A leucine sits between two glutamines in a loop of the target, a DUF5615 domain-containing protein from Saprospirales. This loop and the helix after it form most of the site considered here.

The target sequence is: MILADENLNFKFVQSLRDEGYPVTTIQDKQLQGISDQMVIEVAQHQSAVVLTEDKDFGELVYAHNLQDTTIIFLRYRKPELEITNKLLLQVVKDYYLKPGKRFITIARGFIRVNEL

The starting design, a 65-residue helical minibinder, is: QSREEIIKALQRIKKRLTNKLDKLDKIIKEMKKQGASEEAIKKLEDEKRKIQKILFKVIIKLLNM

Structure prediction before any mutation:
């Protein structure tokens, strides 16, 4: 399962669903308003990958040692939406079923993978 | 009770618990600002943790439905 946080551009959700990935959004389950820490804890329990545009998730993983969850963090500007989406599809194809936990950053046309 | 009614009931509980946590966070923040005792703050933080545990179970149930 991919768990998309409430701030995610819906284009990414739709694109992943079109490729057949099981994407659940915070809005699909009416979970708006739960804390970022709760999102990570729930994702860990569900063996889900978190997909987010919120940089605060990096702080939770590294500063608060919540390292048992794969997180894909997107940072992009509006003209970069299409390239970001293409890189997201590649990242999910490469890592969604891969053993291990990672903090993956897709930023301004680049991918960085940090093993957790 | 139908699956849909159970989902709606769980969503109402989730909303109530989330609102309670938001209120507790605001109260705790204000108490810290005004220098309230560590004991008084700890009591509210303990209540918050109890509510978070219940909310976690509700969220897991919603996700699995």
């Amino acid at each position: 399962m991919i768990l998309a946080d409430e701030n995610l551009n819906f284009k990414f959700v739709q694109s992943l669903r079109d490729e057949g990935y099981p994407v659940t959004t915070i809005q699909d389950k009416q979970l708006q308003g739960i804390s970022d820490q709760m999102v990570i804890e729930v994702a860990q329990h569900q063996s889900a990958v978190v997909l987010t545009e919120d940089k605060d998730f990096g702080e939770l993983v590294y500063a608060h040692n919540l390292q048992d969850t794969t997180i894909i963090f997107l940072r992009y500007r509006k003209p970069e939406l299409e390239i970001t989406n293409k890189l997201l599809l590649q990242v999910v194809k490469d890592y969604y079923l891969k053993p291990g936990k990672r903090f993956i950053t897709i930023a301004r046309g680049f991918i960085r993978v940090n093993e957790l | 009770q139908s699956r849909e009614e159970i989902i709606k009931a769980l969503q109402r509980i989730k909303k109530r618990l989330t609102n309670k946590l938001d209120k507790l966070d605001k109260i705790i923040k204000e108490m810290k600002k005004q220098g309230a005792s560590e004991e008084a703050i700890k009591k509210l933080e303990d209540e918050k943790r109890k509510i978070q545990k219940i909310l976690f179970k509700v969220i897991i149930k919603l996700l699995n439905m």

All structures and binding outcomes here are computed predictions, and none has been measured. Each round mutates the reference, meaning the best design so far. At first this is the starting design, which has no reliable predicted placement on the target.

Round 1 makes Gln11Leu and Ile13Glu in the binder's first helix, and predicted affinity rises sharply. The binder now takes a definite position, with its Leu11 against target Gln30, while its Glu13 has no lasting contact. Leucine may supply useful nonpolar surface, and glutamate may suit an exposed position better than isoleucine, but their effects cannot be separated. This variant becomes the reference.

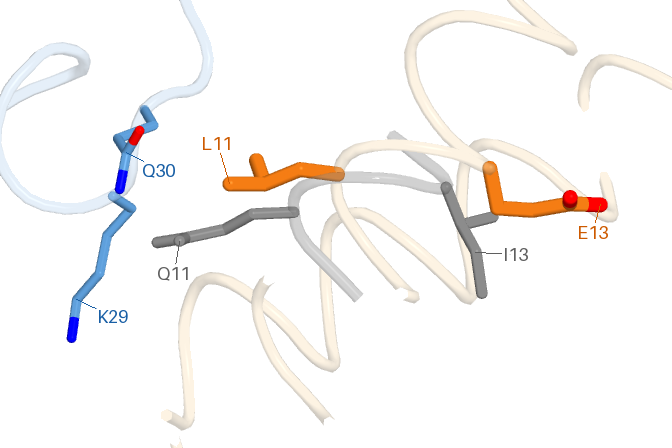
Gln11Leu and Ile13Glu with target Lys29 and Gln30, with old side chains in gray, new ones in orange and target residues in blue. Each close-up shows one of several predicted models, with close polar atoms joined by dashes; the text follows the consensus of the predictions, so the two can differ.

Round 2 tries Glu4Ala, which is predicted to be harmless but brings no gain, so the reference stays. Neither side chain engages the target from this early position in the first helix. Elsewhere, binder Leu63 stops packing against target Lys29, at no evident cost.

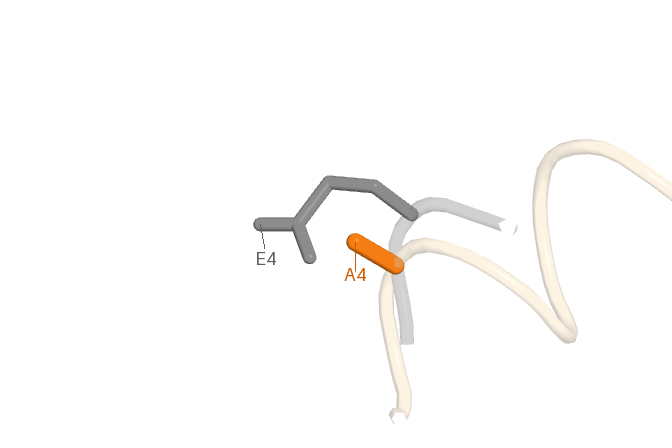
Glu4Ala in the binder, with no target residue near enough to draw.

Round 3 pairs Leu11Thr with Lys33Arg, and predicted affinity holds about level. Binder Thr11 meets target Gln30 as the leucine did, and binder position 33 stays out of the interface. The binder's Lys14 gains contact with target Ile34, while its Asn64 loses a hydrogen bond to target Gln46. The pair is not adopted.

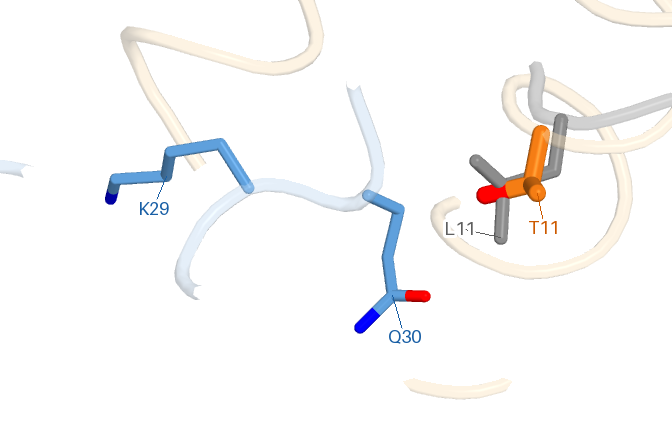
Leu11Thr beside target Lys29 and Gln30.

In round 4, Leu55Ala and Leu63Ser in the binder's second helix are predicted to be severely damaging. In the reference, Leu55 rests on target Met38, while Leu63 nestles among target Lys29, Leu31 and Val42 and makes a backbone hydrogen bond to that lysine. With both shortened, the binder can no longer be placed reliably. Lost hydrophobic surface is the likely cause, though either mutation could dominate, and both are dropped.

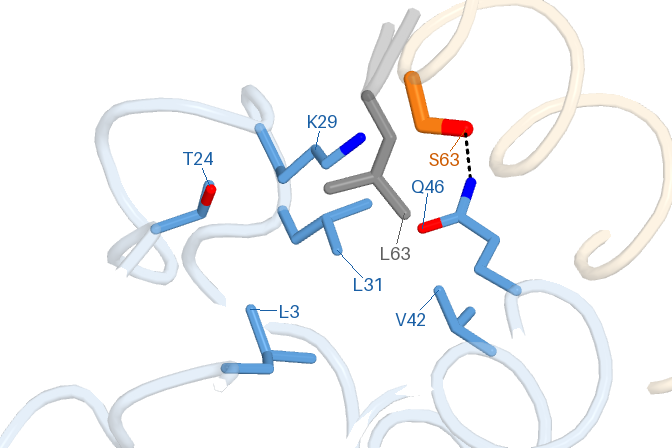
Leu63Ser among target residues including Lys29, Leu31 and Val42.

Round 5 tests Leu63Phe alone, and predicted affinity falls. The ring keeps target Lys29 and Val42 and reaches target Met1, Leu3, Thr24 and Gln46, but gives up target Leu31. Binder Lys14 also loses its hydrogen bond to the backbone of target Gln30, and binder Ile59 and Ile60 part from target Val42 and Gln46, respectively. The larger side chain seems to gain its contacts by unsettling the rest of the interface. Leucine stays.

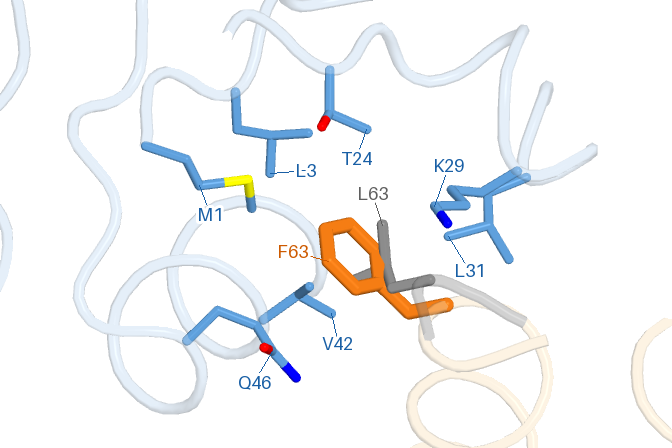
Leu63Phe with target Met1, Leu3, Thr24, Lys29, Leu31, Val42 and Gln46.

Round 6 combines Leu11Thr with Thr18Val, a pair predicted to be advantageous that becomes the new reference. Binder Thr11 keeps the contact with target Gln30. Where binder Thr18 only grazed target Gly33, valine settles against it, although binder Asn64 loses its hydrogen bond to target Gln46. Valine replaces threonine's hydroxyl with a methyl, which may lie well on the backbone that a glycine leaves uncovered. Round 3 points toward Val18 as the source of the gain, but it is not tested alone.

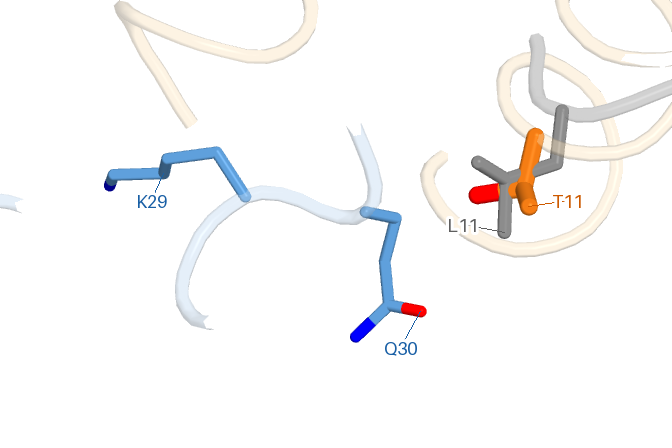
Leu11Thr next to Lys29 and Gln30 of the target.

Round 7 introduces Phe56Lys and Leu62Asp, and predicted affinity falls steeply. Binder Phe56 normally spreads across Met38, Glu41, Val42 and His45 of the target helix, and binder Leu62 covers target Leu31. The variant has no dependable binding position and is discarded. Charged groups are costly to take out of water, so both plausibly make poor substitutes here, even with target Glu41 near the lysine.

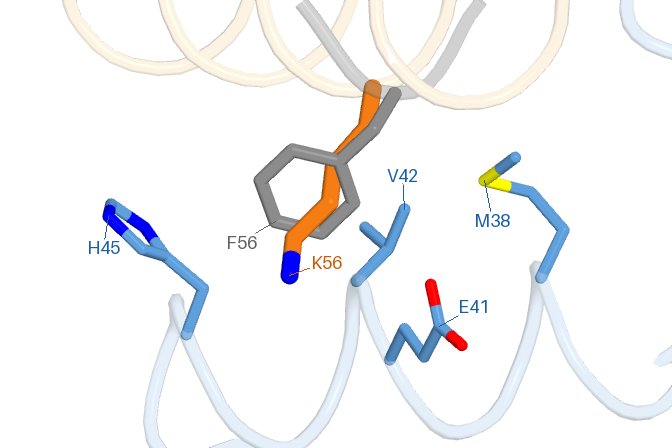
Phe56Lys facing target Met38, Glu41, Val42 and His45.

Lys14Leu and Leu63Phe, in round 8, are predicted to be harmful and are not kept. Binder Leu14 still touches target Leu31, but it cannot replace the lysine's hydrogen bonds to the backbone of target Gln30 and Gln32. Binder Phe63 again trades target Leu31 for other neighbors. The binder's Thr11, Val18 and Ile60 also lose target Gln30, Gly33 and Gln46, respectively. Since Leu63Phe was unfavorable alone, the cost of removing the lysine remains uncertain.

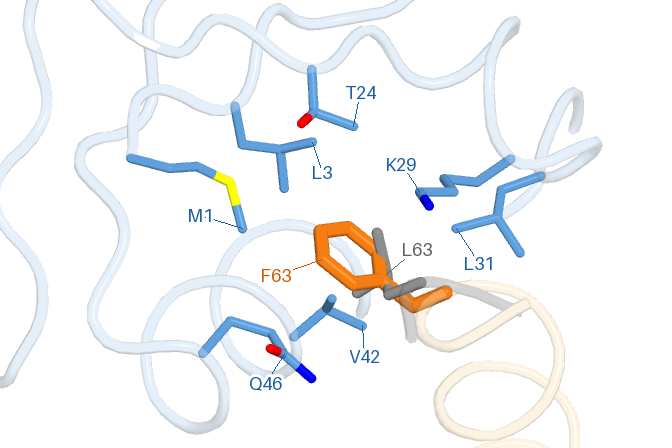
Leu63Phe amid target residues including Leu3, Lys29, Leu31 and Val42.

Round 9 brings Ile60Thr and Leu62Tyr, with a large fall in predicted affinity. Binder Ile60 lies along target Val42, His45 and Gln46 in the reference, and binder Leu62 on target Leu31, whereas the variant finds no convincing placement. Threonine may be too small and polar for the first spot, or tyrosine too bulky for the second. The reference stands.

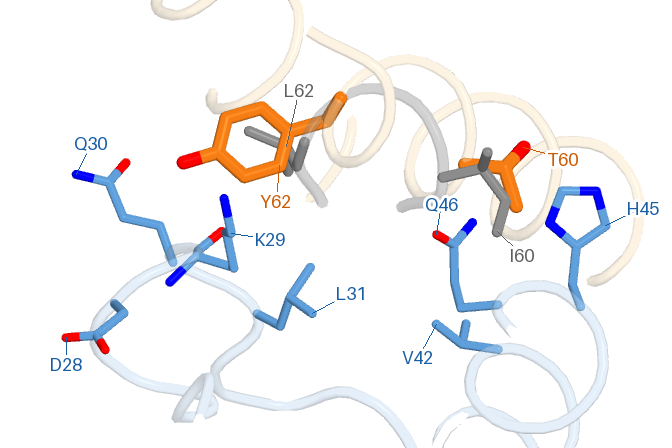
Ile60Thr and Leu62Tyr with target residues including Leu31, Val42, His45 and Gln46.

Round 10 makes Ile59Met and Leu63Gln, which together are predicted to be very harmful. Binder Ile59 bridges the target's loop and helix, touching Leu31, Ile34, Met38 and Val42, and binder Leu63 shares the leucine and valine as partners. A flexible methionine and a polar glutamine probably fit this hydrophobic center poorly. No trustworthy arrangement emerges, and neither mutation is retained.

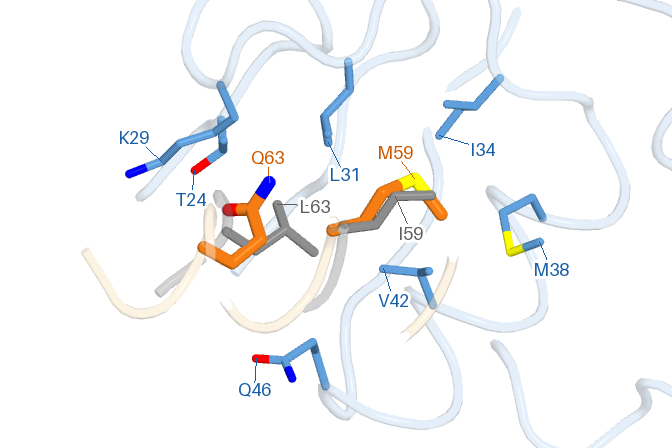
Ile59Met and Leu63Gln laid onto the reference pose, near target Leu31, Ile34, Met38 and Val42.

With Phe56Leu and Ile60Pro in round 11, predicted affinity drops far below the reference. Both original residues grip the target helix around Val42 and His45, and the variant lacks a well-defined binding position. Leucine offers less surface than the ring, and proline, having no backbone amide hydrogen, may distort the binder's second helix. Either could explain the result, and both are set aside.

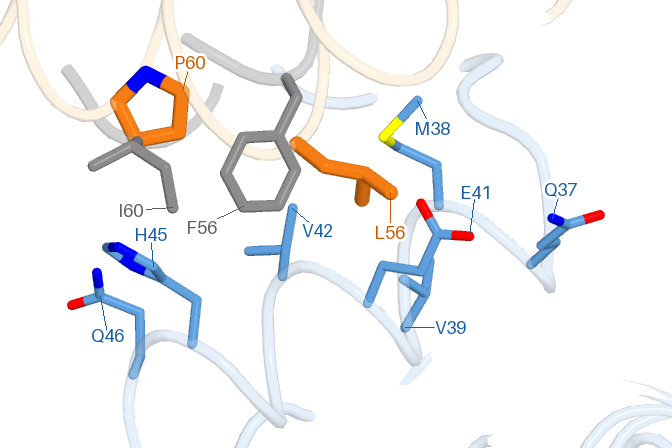
Phe56Leu and Ile60Pro overlaid on the reference pose, by target Met38, Glu41, Val42, His45 and Gln46.

Round 12 tries Thr11Leu with Leu62Asp, and the pair is predicted to be strongly damaging. Binder Leu11 still meets target Gln30, but binder Asp62 leaves target Leu31 and only brushes target Lys29. Binder Leu63 exchanges target Leu31 for Gln46, and binder Lys14 shifts its hydrogen bonding from the target backbone at Gln30 and Gln32 to Lys29. Because an earlier reference carried Leu11, the aspartate is the likelier culprit. Neither is carried forward.

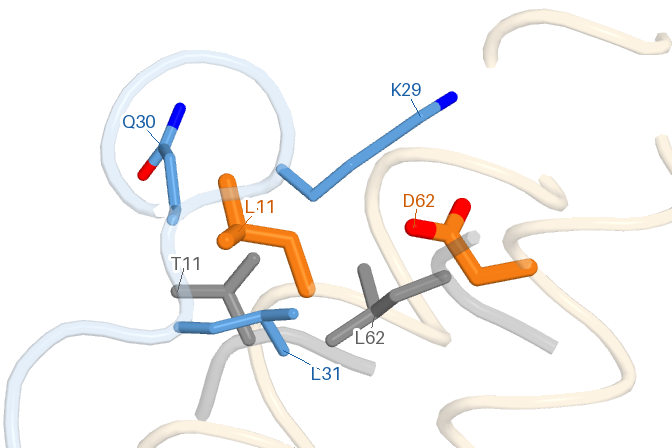
Thr11Leu and Leu62Asp around target Lys29, Gln30 and Leu31.

Round 13 installs Ile59Asp and Leu62Trp, and predicted affinity falls heavily. The binder is modelled in a different pose, with both positions gone from target Leu31. Its Asp59 contacts target Phe110 and forms a salt bridge with target Arg112, while its Trp62 skims target Arg108 and Phe110. The original hydrophobic patch presumably cannot accept the charge, the bulk or both. A new salt bridge is no sign of progress in itself, and the variant is rejected.

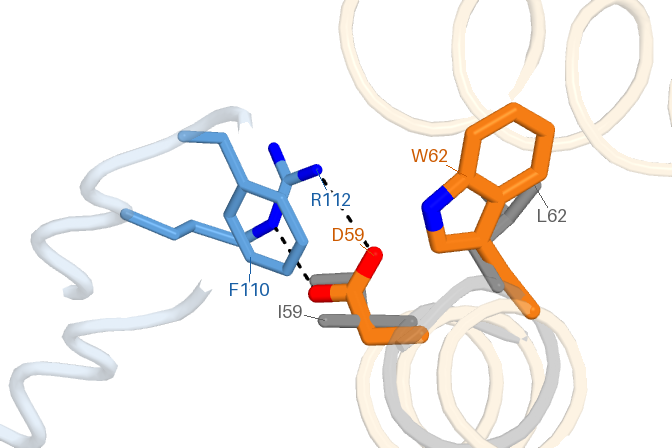
Ile59Asp and Leu62Trp with target Phe110 and Arg112, the reference binder laid onto the variant's pose.

Round 14 makes the single mutation Leu62Val, which is predicted to be harmful. Binder Val62 keeps target Leu31 and adds target Lys29, while binder Leu63 loses that lysine and binder Asn64 regains its hydrogen bond to target Gln46. These contacts do not clearly explain the decline. Valine's shorter reach or weaker preference for helices may matter, and the reference keeps leucine.

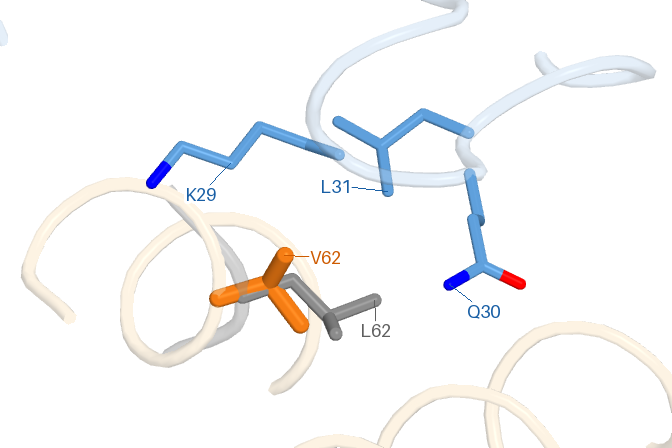
Leu62Val alongside target Lys29, Gln30 and Leu31.

In round 15, Thr11Glu and Leu63Arg lower predicted affinity greatly and are abandoned. The reference has Thr11 on target Gln30 and Leu63 on target Lys29, Leu31 and Val42, but the variant cannot be positioned with confidence. Arginine would bring a positive charge into a nonpolar recess beside a lysine, a plausible mismatch, although the glutamate may contribute too.

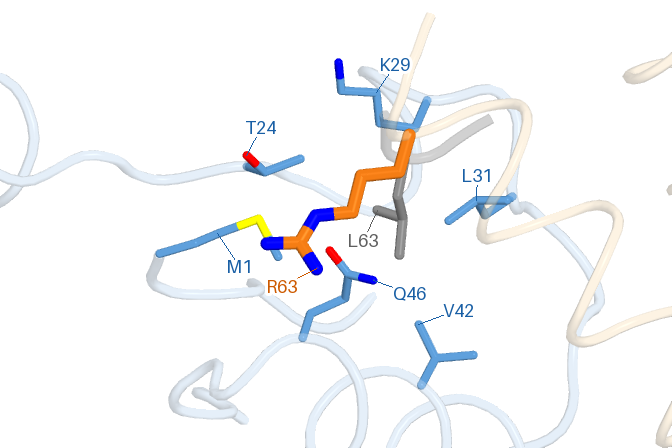
Leu63Arg superimposed on the reference pose, with target residues including Lys29, Leu31 and Val42.

Round 16 tests Ile59Val, which is predicted to be helpful and is taken into the reference. One carbon smaller, binder Val59 still touches target Leu31, Ile34 and Val42 but no longer reaches target Met38. The lost contact does not itself explain a gain. Possibly a compact side chain that remains hydrophobic lets the surrounding residues seat more comfortably.

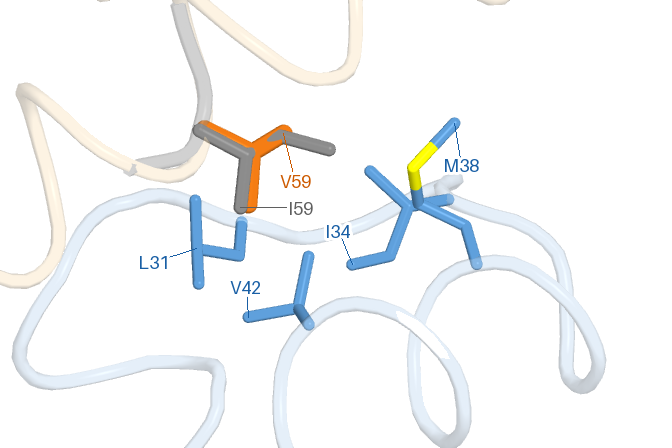
Ile59Val among target Leu31, Ile34, Met38 and Val42.

Round 17 makes Lys15Arg, and predicted affinity is essentially unchanged. The swap preserves the positive charge at a position in the binder's first helix where neither residue has a persistent target partner. The reference retains lysine.

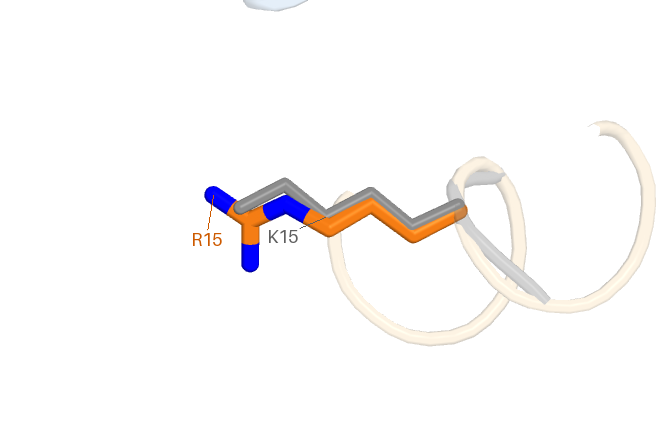
Lys15Arg in the binder, with no target residue close enough to show.

Arg49Ala, in round 18, is predicted to be tolerated, without a benefit that would change the reference. Neither arginine nor alanine holds a contact with the target from this part of the binder's second helix, which probably explains why removing a long charged side chain matters so little.

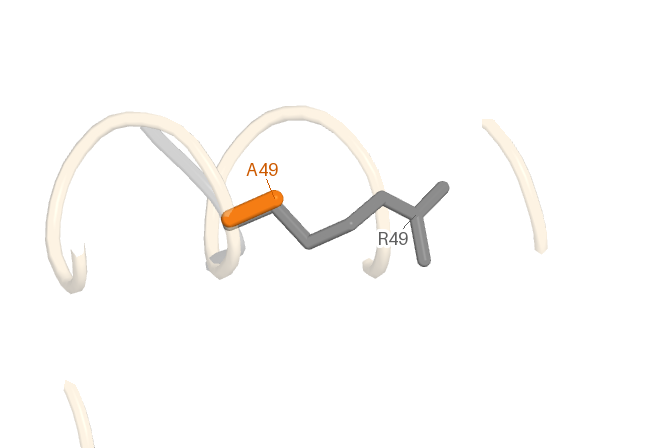
Arg49Ala in the binder, with no target residue within drawing range.

The best design overall is the reference from round 16, which differs from the start by Gln11Thr, Ile13Glu, Thr18Val and Ile59Val. It is predicted to bind far better than the starting design, with a confidently modelled interface.

Its sequence is: QSREEIIKALTREKKRLVNKLDKLDKIIKEMKKQGASEEAIKKLEDEKRKIQKILFKVVIKLLNM

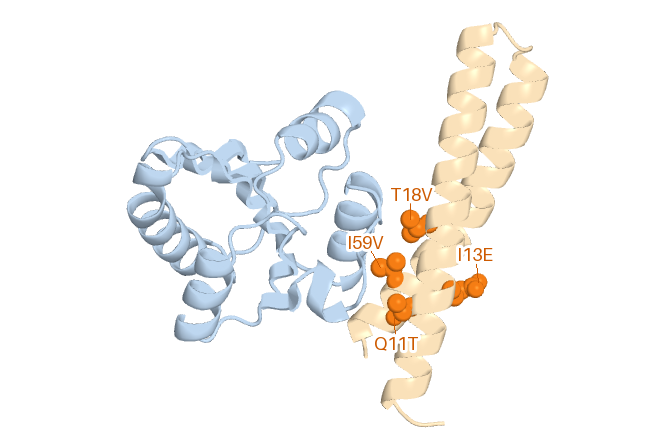
The whole final complex, with the target pale blue, the binder pale orange and side chains that differ from the start as orange spheres.

For this target, the predictions favor a hydrophobic face on the binder's second helix that covers target Leu31 and Val42. At its center, binder position 59 does best with a compact valine, and positions 62 and 63 with leucine. Size matters in both directions, since valine at 62 and phenylalanine at 63 each lower predicted affinity. Binder Leu55, Phe56 and Ile60 extend this nonpolar face along the target helix from Met38 to Gln46, though the evidence for them comes only from paired mutations.

Along the target loop, the favored binder has threonine at 11 against target Gln30, where leucine also fits, a lysine at 14 that hydrogen bonds to the target backbone, and valine at 18 over target Gly33. Binder Glu13 arrives with the first large gain but has no steady contact, and positions 4, 15, 33 and 49 accept the substitutions tried. The predictions argue against charged or polar residues in the hydrophobic face, proline within the second helix, and bulky aromatic rings at binder positions 62 and 63, even when such a ring touches more of the target.